# A nanobody against a SET domain methyltransferase

The starting design was a 112-residue nanobody modelled against a SET domain-containing protein-lysine N-methyltransferase from Saprospirales, possibly just one domain of that protein. Every structure and every effect on binding described here was computed, not measured in an experiment.

Target sequence: MQHIPGLYIADSTGRGRGVFTAQELNKGDLIEICPVIMIPAQQLALIDQTVLYDYYFLWPGDEGLSCIALGYGSIYNHAENPNAAITFDLTSDTIMVLATNDITAGQEIFVNYQGEVENPPELWFDVK

Starting nanobody: EVQLVESGGGLVQAGGSLRLSCVASGIDISTSFLAWYRQPPGNERDWVATIPLGGTVYADSVKGRFTVSRDNAKNTLYLQMNSLEPEDTATYYCWDQSNRIWGQGTLVTVSS

Modelled complex:
């Protein structure tokens, strides 16, 4: 698992905790590669009854898979106007977080679902 | 000392193809986070593609037309550019994210 130096968790006003960067990032910089814990389709209804309802991602494809991202992966706040994107890498079963804007040191990293996978998942939970 | 040297730029007609090379020294590209950027004349540097260890992420403007590949034995990153348009005219740069080093760039000019 790899991420840039200087990622940290801090209070995100009105959103609980969030992931921030201590270093300046260029648009296109890779922020984190997160391994995932896969959730089979048959288990999702059970997960929906837990706190993990707000943290799992739908995995691309037609198998009904979902996942929890490790590292900081499931902690990034999602926003309509994000400065980063989540991309699913089906060859390595990872989620990649990539800057979509220049990000100044001290700013929070906000994500949405974007990437090169053929069937990117839709957001189903409220943006915090 | 990390060095990135781009080559393969030139003049090409719209609809044509070019393959750019980025030869690295002082790093091992097989374990490096690399990217391609471009700077159109009179404009800011713009992101083209990022090459993590498990695949490549492309800017929307180049998806389906540009392809990145690595030759680990030659420590070289390639950018295959197909279906070129006049808007692709730019100086193309390699970026080593870990060391924050740019190459010197190679100019691509696409004429109509």
């Amino acid at each position: 698992m790899q991420h840039i130096p200087g990622l940290y968790i801090a209070d995100s006003t009105g959103r609980g905790r969030g992931v921030f960067t201590a270093q300046e990032l260029n648009k296109g910089d890779l922020i984190e590669i997160c391994p995932v814990i896969m959730i089979p389709a048959q288990q999702l209804a059970l997960i929906d009854q837990t706190v993990l309802y707000d943290y799992y991602f739908l995995w691309p494809g037609d198998e009904g898979l979902s996942c929890i991202a490790l590292g900081y992966g499931s902690i990034y706040n999602h926003a309509e106007n994000p400065n980063a994107a989540i991309t699913f890498d089906l060859t390595s079963d990872t989620i990649m977080v990539l800057a979509t804007n220049d990000i100044t040191a001290g700013q929070e990293i906000f994500v949405n679902y974007q990437g090169e996978v053929e069937n990117p998942p839709e957001l189903w939970f409220d943006v915090k | 000392e990390v060095q990135l040297v781009e080559s393969g730029g030139g003049l090409v007609q719209a609809g044509g193809s070019l393959r750019l090379s980025c030869v690295a020294s002082g790093i091992d590209i097989s374990t490096s986070f690399l990217a391609w950027y471009r700077q159109p004349p009179g404009n800011e540097r713009d992101w083209v593609a990022t090459i993590p260890l498990g695949g490549t992420v492309y800017a929307d403007s180049v998806k389906g037309r540009f392809t990145v590949s690595r030759d680990n034995a030659k420590n070289t990153l390639y950018l295959q550019m197909n279906s070129l348009e006049p808007e692709d005219t730019a100086t193309y740069y390699c970026w080593d994210q870990s060391n924050r080093i740019w190459g010197q760039g190679t100019l691509v000019t696409v004429s109509s």

Numbering runs sequentially along each chain, not by an antibody scheme, and all substitutions were made in the binder.

The nanobody sat across a target loop, K27 to L30, and the neighbouring strands. In its framework, Y37 hydrogen-bonded to the backbone of target K27, D46 formed a salt bridge with that lysine, and W47 lay against target K27, G28 and L98. F33 in CDR1 touched target Q2, L30 and I33. In CDR2, T50 hydrogen-bonded to the backbone of target G28, P52 rested on target M96, and V57 on target L98. In CDR3, W95, Q97 and R100 gathered around target D29.

## 1. P52R + Y58H + R100E

One would expect P52R + Y58H + R100E to bind far more weakly than the starting design, which remained the running best. No reliable pose emerged. In CDR2, P52 had rested on target M96, while Y58 only grazed target E116. R100 had paired with target D29, so glutamate plausibly turned attraction into repulsion, although no single substitution could be blamed.

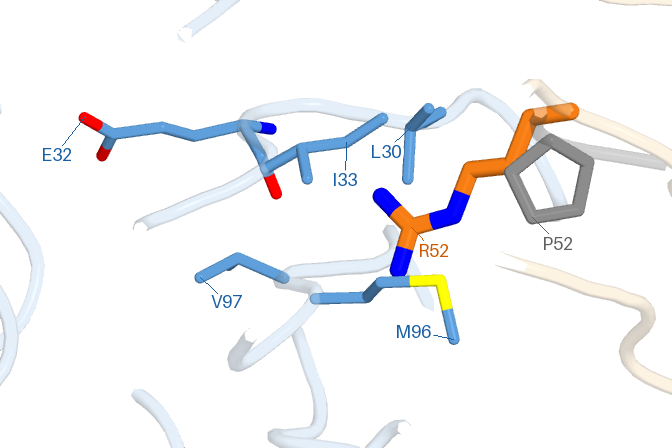
P52R laid onto the earlier pose near target L30, I33 and M96, with the old side chain gray, the new one orange and target residues blue. Dashes in these pictures mark polar contacts in a single prediction; the description keeps to bonds found in a majority of the models.

## 2. G55V

With G55V, the predicted grip on the target tightened, and this mutant became the running best. Glycine in CDR2 had made no steady contact, whereas valine packed against D89 on a target strand. Binder F33 also picked up target M1. A small branched side chain probably filled unused space at the edge of the interface.

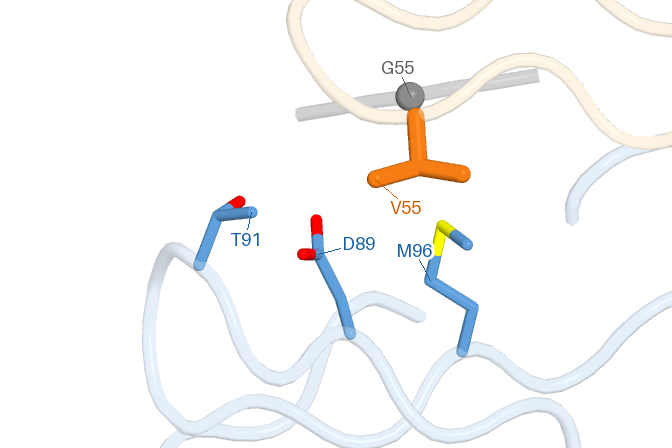
G55V beside target D89, T91 and M96.

## 3. F33A

Under F33A, the modelled interaction was essentially unaffected, and the substitution was not kept. The CDR1 phenylalanine had covered target M1, L30 and I33, while alanine scarcely reached L30. Despite its contacts, the ring apparently contributed little net benefit.

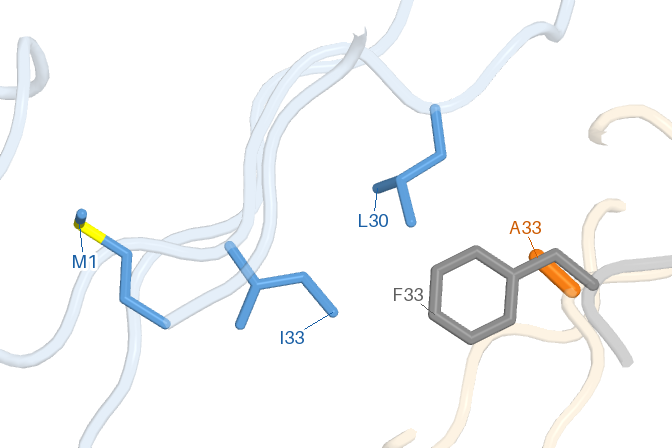
F33A with target M1, L30 and I33.

## 4. V57F

Predicted affinity for V57F declined from the running best, so valine stayed. Valine in CDR2 had touched target L98; phenylalanine spread over target T87, M96 and L98, and binder P52 gained target L30. An aromatic ring on a largely nonpolar patch looked reasonable, and the contacts did not explain the decline.

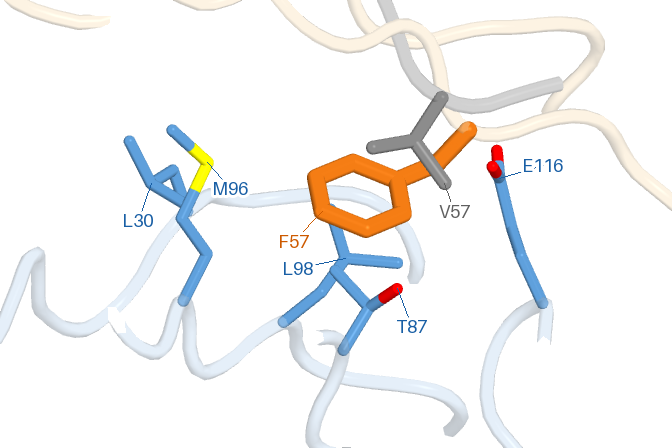
V57F with target L30, T87, M96 and L98.

## 5. P52L

Following P52L, the complex showed severely impaired predicted binding, and the mutant was set aside. Proline had fitted against target M96, but leucine gave no trustworthy pose. Both are nonpolar, so the likelier problem was leucine's longer reach in a confined part of the interface.

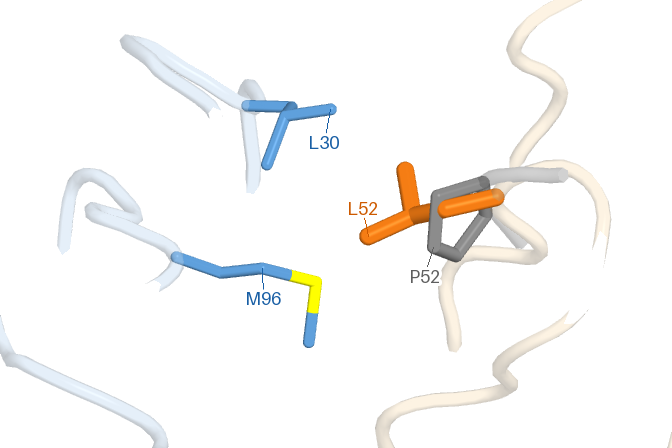
P52L laid onto the earlier pose beside target L30 and M96.

## 6. F33W + T50Y + P52L

Adding F33W + T50Y + P52L was predicted to make binding much weaker, and none was kept. The complex could not be modelled with confidence. All three enlarged residues at the interface, and T50Y replaced a threonine that bonded to the backbone of target G28 and touched target L98. Since P52L had been damaging alone, little could be learned about the other two.

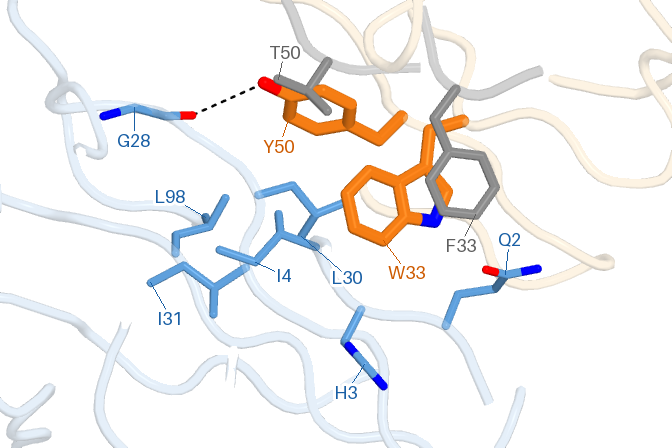
F33W and T50Y with target Q2, I4, G28, L30 and L98.

## 7. P52Y

Compared with the running best, P52Y would be expected to bind far more weakly, and it was discarded. Replacing the proline on target M96 again left no dependable pose. Tyrosine and leucine differ in chemistry but both outsize proline, which strengthened the inference that space was limited.

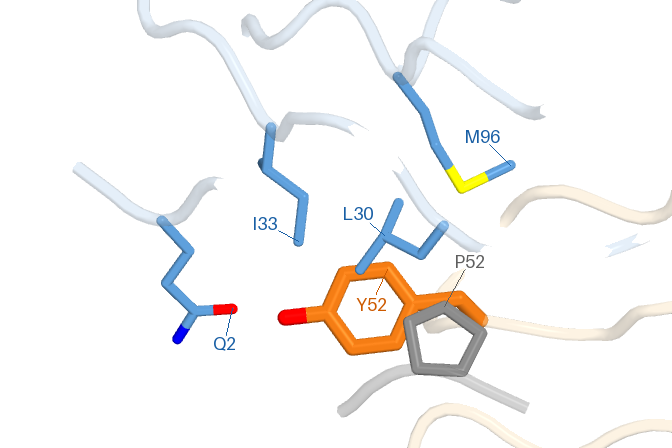
P52Y with target Q2, L30, I33 and M96.

## 8. F33I + V57F + Q97N

The modelled grip of F33I + V57F + Q97N tightened, and all three passed into the new running best. Binder I33 kept only target L30 among the phenylalanine's partners, and F57 covered target T87, M96 and L98. In CDR3, the shorter N97 gave up packing on target D29 but still touched target L30 and bonded to its backbone. Binder Y37 gained target N26, and binder P52 gained target L30.

V57F alone had been unfavourable, so its effect may have depended on its neighbours. Perhaps smaller residues at 33 and 97 let the ring settle, but no substitution could be credited individually.

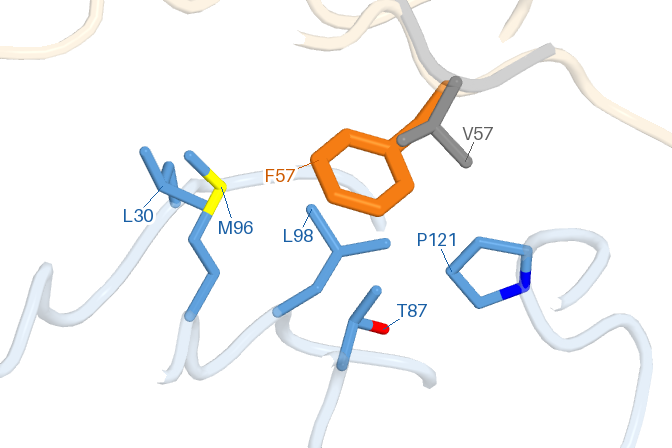
V57F, with the old binder laid onto the new pose, near target L30, T87, M96 and L98.

## 9. P52A

Under P52A, the computed interaction was favoured, and this mutant became the running best. Alanine kept proline's contacts with target L30 and M96. Around it, binder L53 gained target I33 and M96, and binder F57 reached target L30. A smaller residue probably let CDR2 lie closer to this hydrophobic surface, consistent with the poor showing of larger ones.

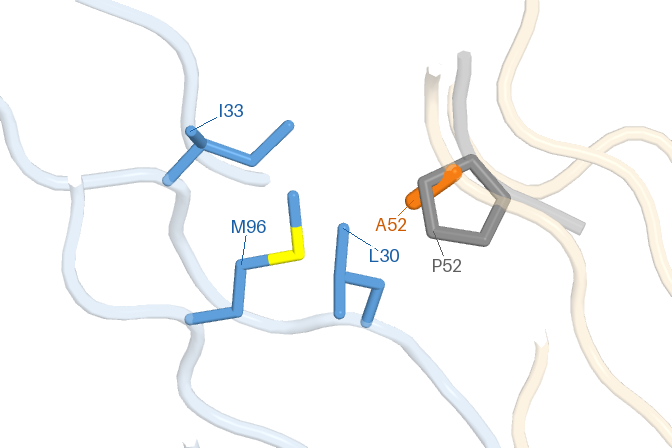
P52A beside target L30, I33 and M96.

## 10. N97Y

Predicted affinity for N97Y fell far below the running best, so asparagine stayed. Tyrosine packed on target D29 and L30, but hydrogen-bonded to the backbone of target G28 instead of L30. The pose shifted, and binder Y37 and T50 lost their backbone bonds to target K27 and G28. New contacts, including a salt bridge from binder D46 to target K27, did not compensate. The ring was probably too bulky for the original seating.

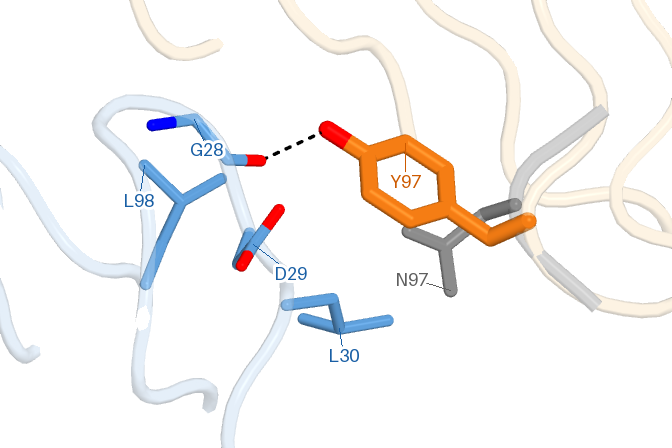
N97Y, with the old binder laid onto the new pose, near target G28, D29 and L30.

## 11. S98E

Following S98E, modelled binding was about unchanged, and serine was retained. This CDR3 serine had only brushed target P5, whereas glutamate packed on target M1 and hydrogen-bonded to its backbone. Chain ends are often mobile and exposed to water, which may explain why the new bond earned nothing.

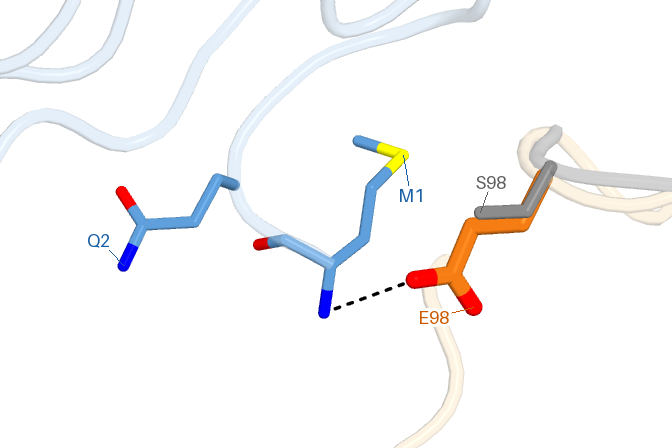
S98E beside target M1 and Q2.

## 12. F57W + S98H + R100K

Adding F57W + S98H + R100K was expected to weaken binding greatly, and the running best stood. No credible pose was found. F57 had fitted over target L30, T87, M96 and L98, and tryptophan may have been too large there. Lysine kept the charge of R100 but lacked the guanidinium group suited to engaging both target D29 and the backbone of target E24. S98 had contributed little contact, but the three effects could not be separated.

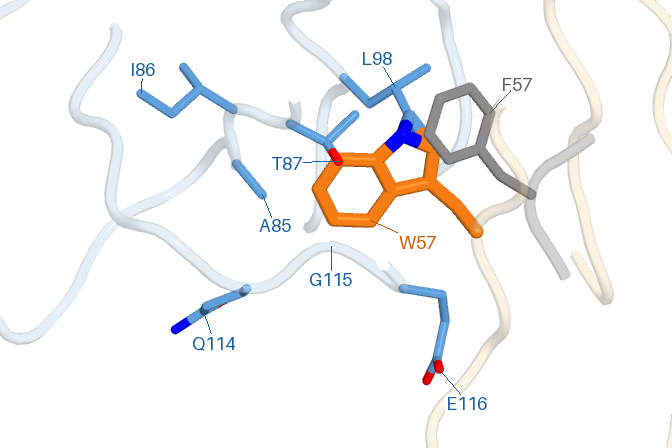
F57W with target T87, L98, Q114 and E116.

## 13. V55G + F57V + N97Q

One would expect V55G + F57V + N97Q, which restored three starting residues, to bind much more weakly than the running best; it was not kept. G55 hardly reached target D89 and M96, where valine had packed, and V57 lost target L30 and M96. Q97 kept the bond to the backbone of target L30 and added packing on D29. Binder A52 lost target L30, and binder L53 lost target I33. Thinner CDR2 packing was a plausible cause, though not an isolated one.

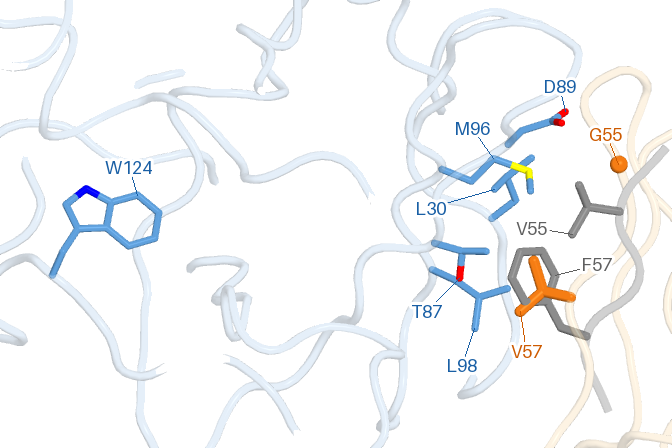
F57V and V55G with target L30, T87, D89, M96 and L98.

## 14. R100S

With R100S, the predicted grip loosened sharply, so arginine stayed. It had formed a salt bridge with target D29 and a hydrogen bond to the backbone of target E24; short, neutral serine held no lasting contact. The pose moved, and binder Y37 and T50 lost their bonds to the target loop. This single substitution suggested that R100 anchored the binder's orientation.

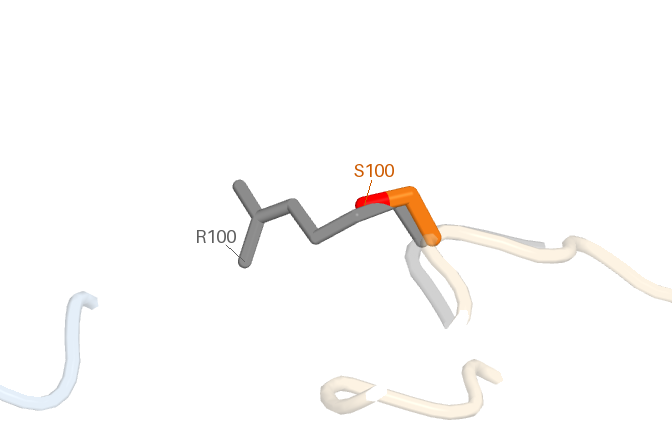
R100S, with the old binder laid onto the new pose and no target residue close enough to be drawn.

## 15. F57V + W95F + N97S

Under F57V + W95F + N97S, the computed interaction was strongly disfavoured, and none was carried forward. F95 lacked the indole NH with which tryptophan had bonded to target D29. S97 still touched target L30 but lost the backbone bond. V57 kept only target L98 of the ring's partners and added Q114. The binder slid, again losing its Y37 and T50 hydrogen bonds. Any of the three substitutions could have contributed.

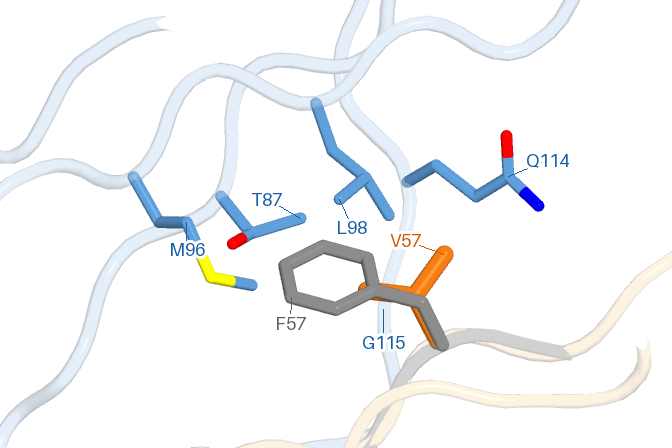
F57V, with the old binder laid onto the new pose, near target T87, M96, L98 and Q114.

## 16. L53Y

Predicted affinity for L53Y showed no real departure from the running best, and leucine stayed. In CDR2, leucine had packed on target I33 and M96. Tyrosine kept I33 and traded M96 for a hydrogen bond to target Q2, while binder A52 lost target L30. The polar gain and the packing losses may have cancelled.

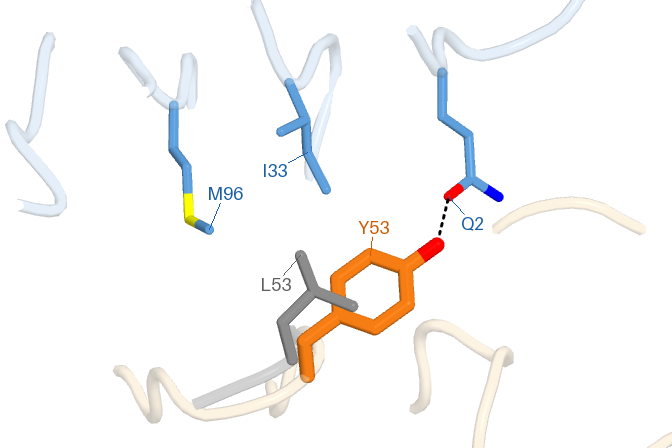
L53Y with target Q2, I33 and M96.

## 17. S98T

Following S98T, the complex showed much the same modelled binding, and the substitution was dropped. Serine had grazed target P5, and threonine found no steady partner. As with glutamate, the result suggested a peripheral position.

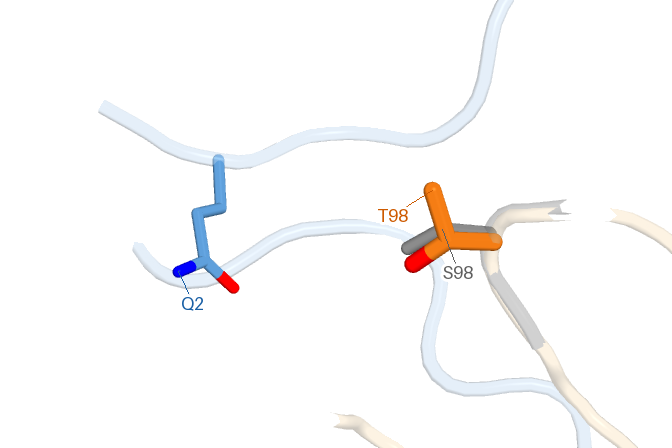
S98T near target Q2.

## 18. I33P

Introducing I33P was predicted to make binding little different, so isoleucine remained. It had touched target L30 and I33; proline kept L30 and exchanged the other contact for target M1. Together with the earlier alanine result, this suggested that binder position 33 tolerated varied nonpolar shapes.

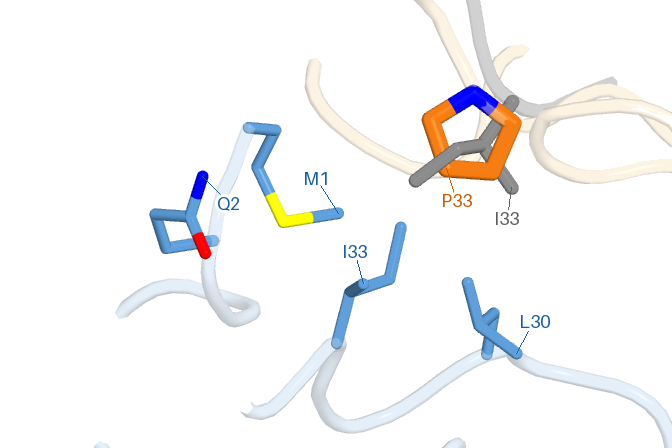
Binder I33P with target M1, L30 and I33.

## 19. N97R

N97R would be expected to bind far more weakly than the running best, and it was not adopted. Arginine abandoned target L30, formed a salt bridge with target D29, and hydrogen-bonded to target Q23 and the backbone of E24. The pose shifted, and binder R100 lost its own bridge to D29. The newcomer apparently competed for a partner that was already engaged and, like tyrosine, overfilled the position.

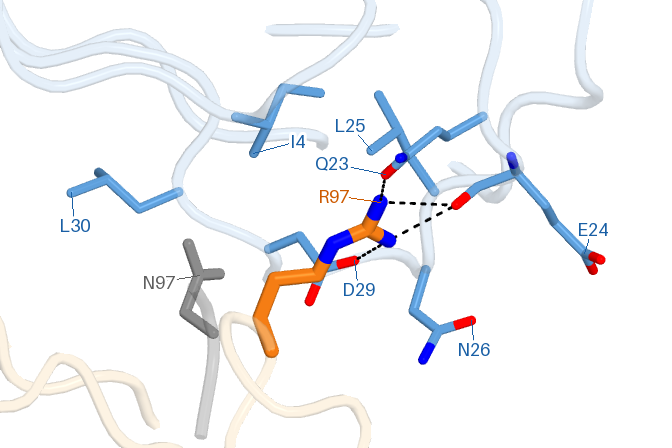
N97R with target Q23, E24, D29 and L30.

## What this target wants from a binder

The best design overall was mutant 9, carrying F33I + P52A + G55V + V57F + Q97N. It had a confidently modelled interface and was predicted to bind far better than the starting design.

Final nanobody: EVQLVESGGGLVQAGGSLRLSCVASGIDISTSILAWYRQPPGNERDWVATIALGVTFYADSVKGRFTVSRDNAKNTLYLQMNSLEPEDTATYYCWDNSNRIWGQGTLVTVSS

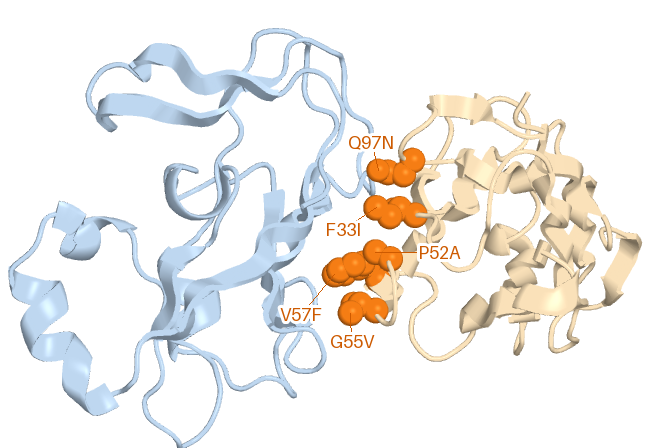
The whole final complex, with the target pale blue, the binder pale orange and the side chains that differ from the start as orange spheres.

The predictions favoured a binder that held the target loop through well-placed polar groups. Binder R100 paired with target D29, W95 donated a hydrogen bond to the same aspartate, and a compact amide at 97 reached the backbone of target L30. Framework Y37 and CDR2 T50 bonded to the loop's backbone, with W47 packed alongside, although these three were never tested singly.

Over target L30, I33, M96 and L98 and the adjoining T87 and D89, the predictions favoured close, mostly nonpolar packing from CDR2: alanine at 52, leucine or tyrosine at 53, and valine at 55. Phenylalanine at 57 appeared in an improved design only in company with F33I + Q97N. Binder positions 33 and 98 were comparatively forgiving.

The predictions argued against large side chains at 52, tyrosine or arginine at 97, and removal of R100. Extra contacts brought no predicted gain when they involved only the target's N-terminus or came at the cost of the binder's seating on the loop.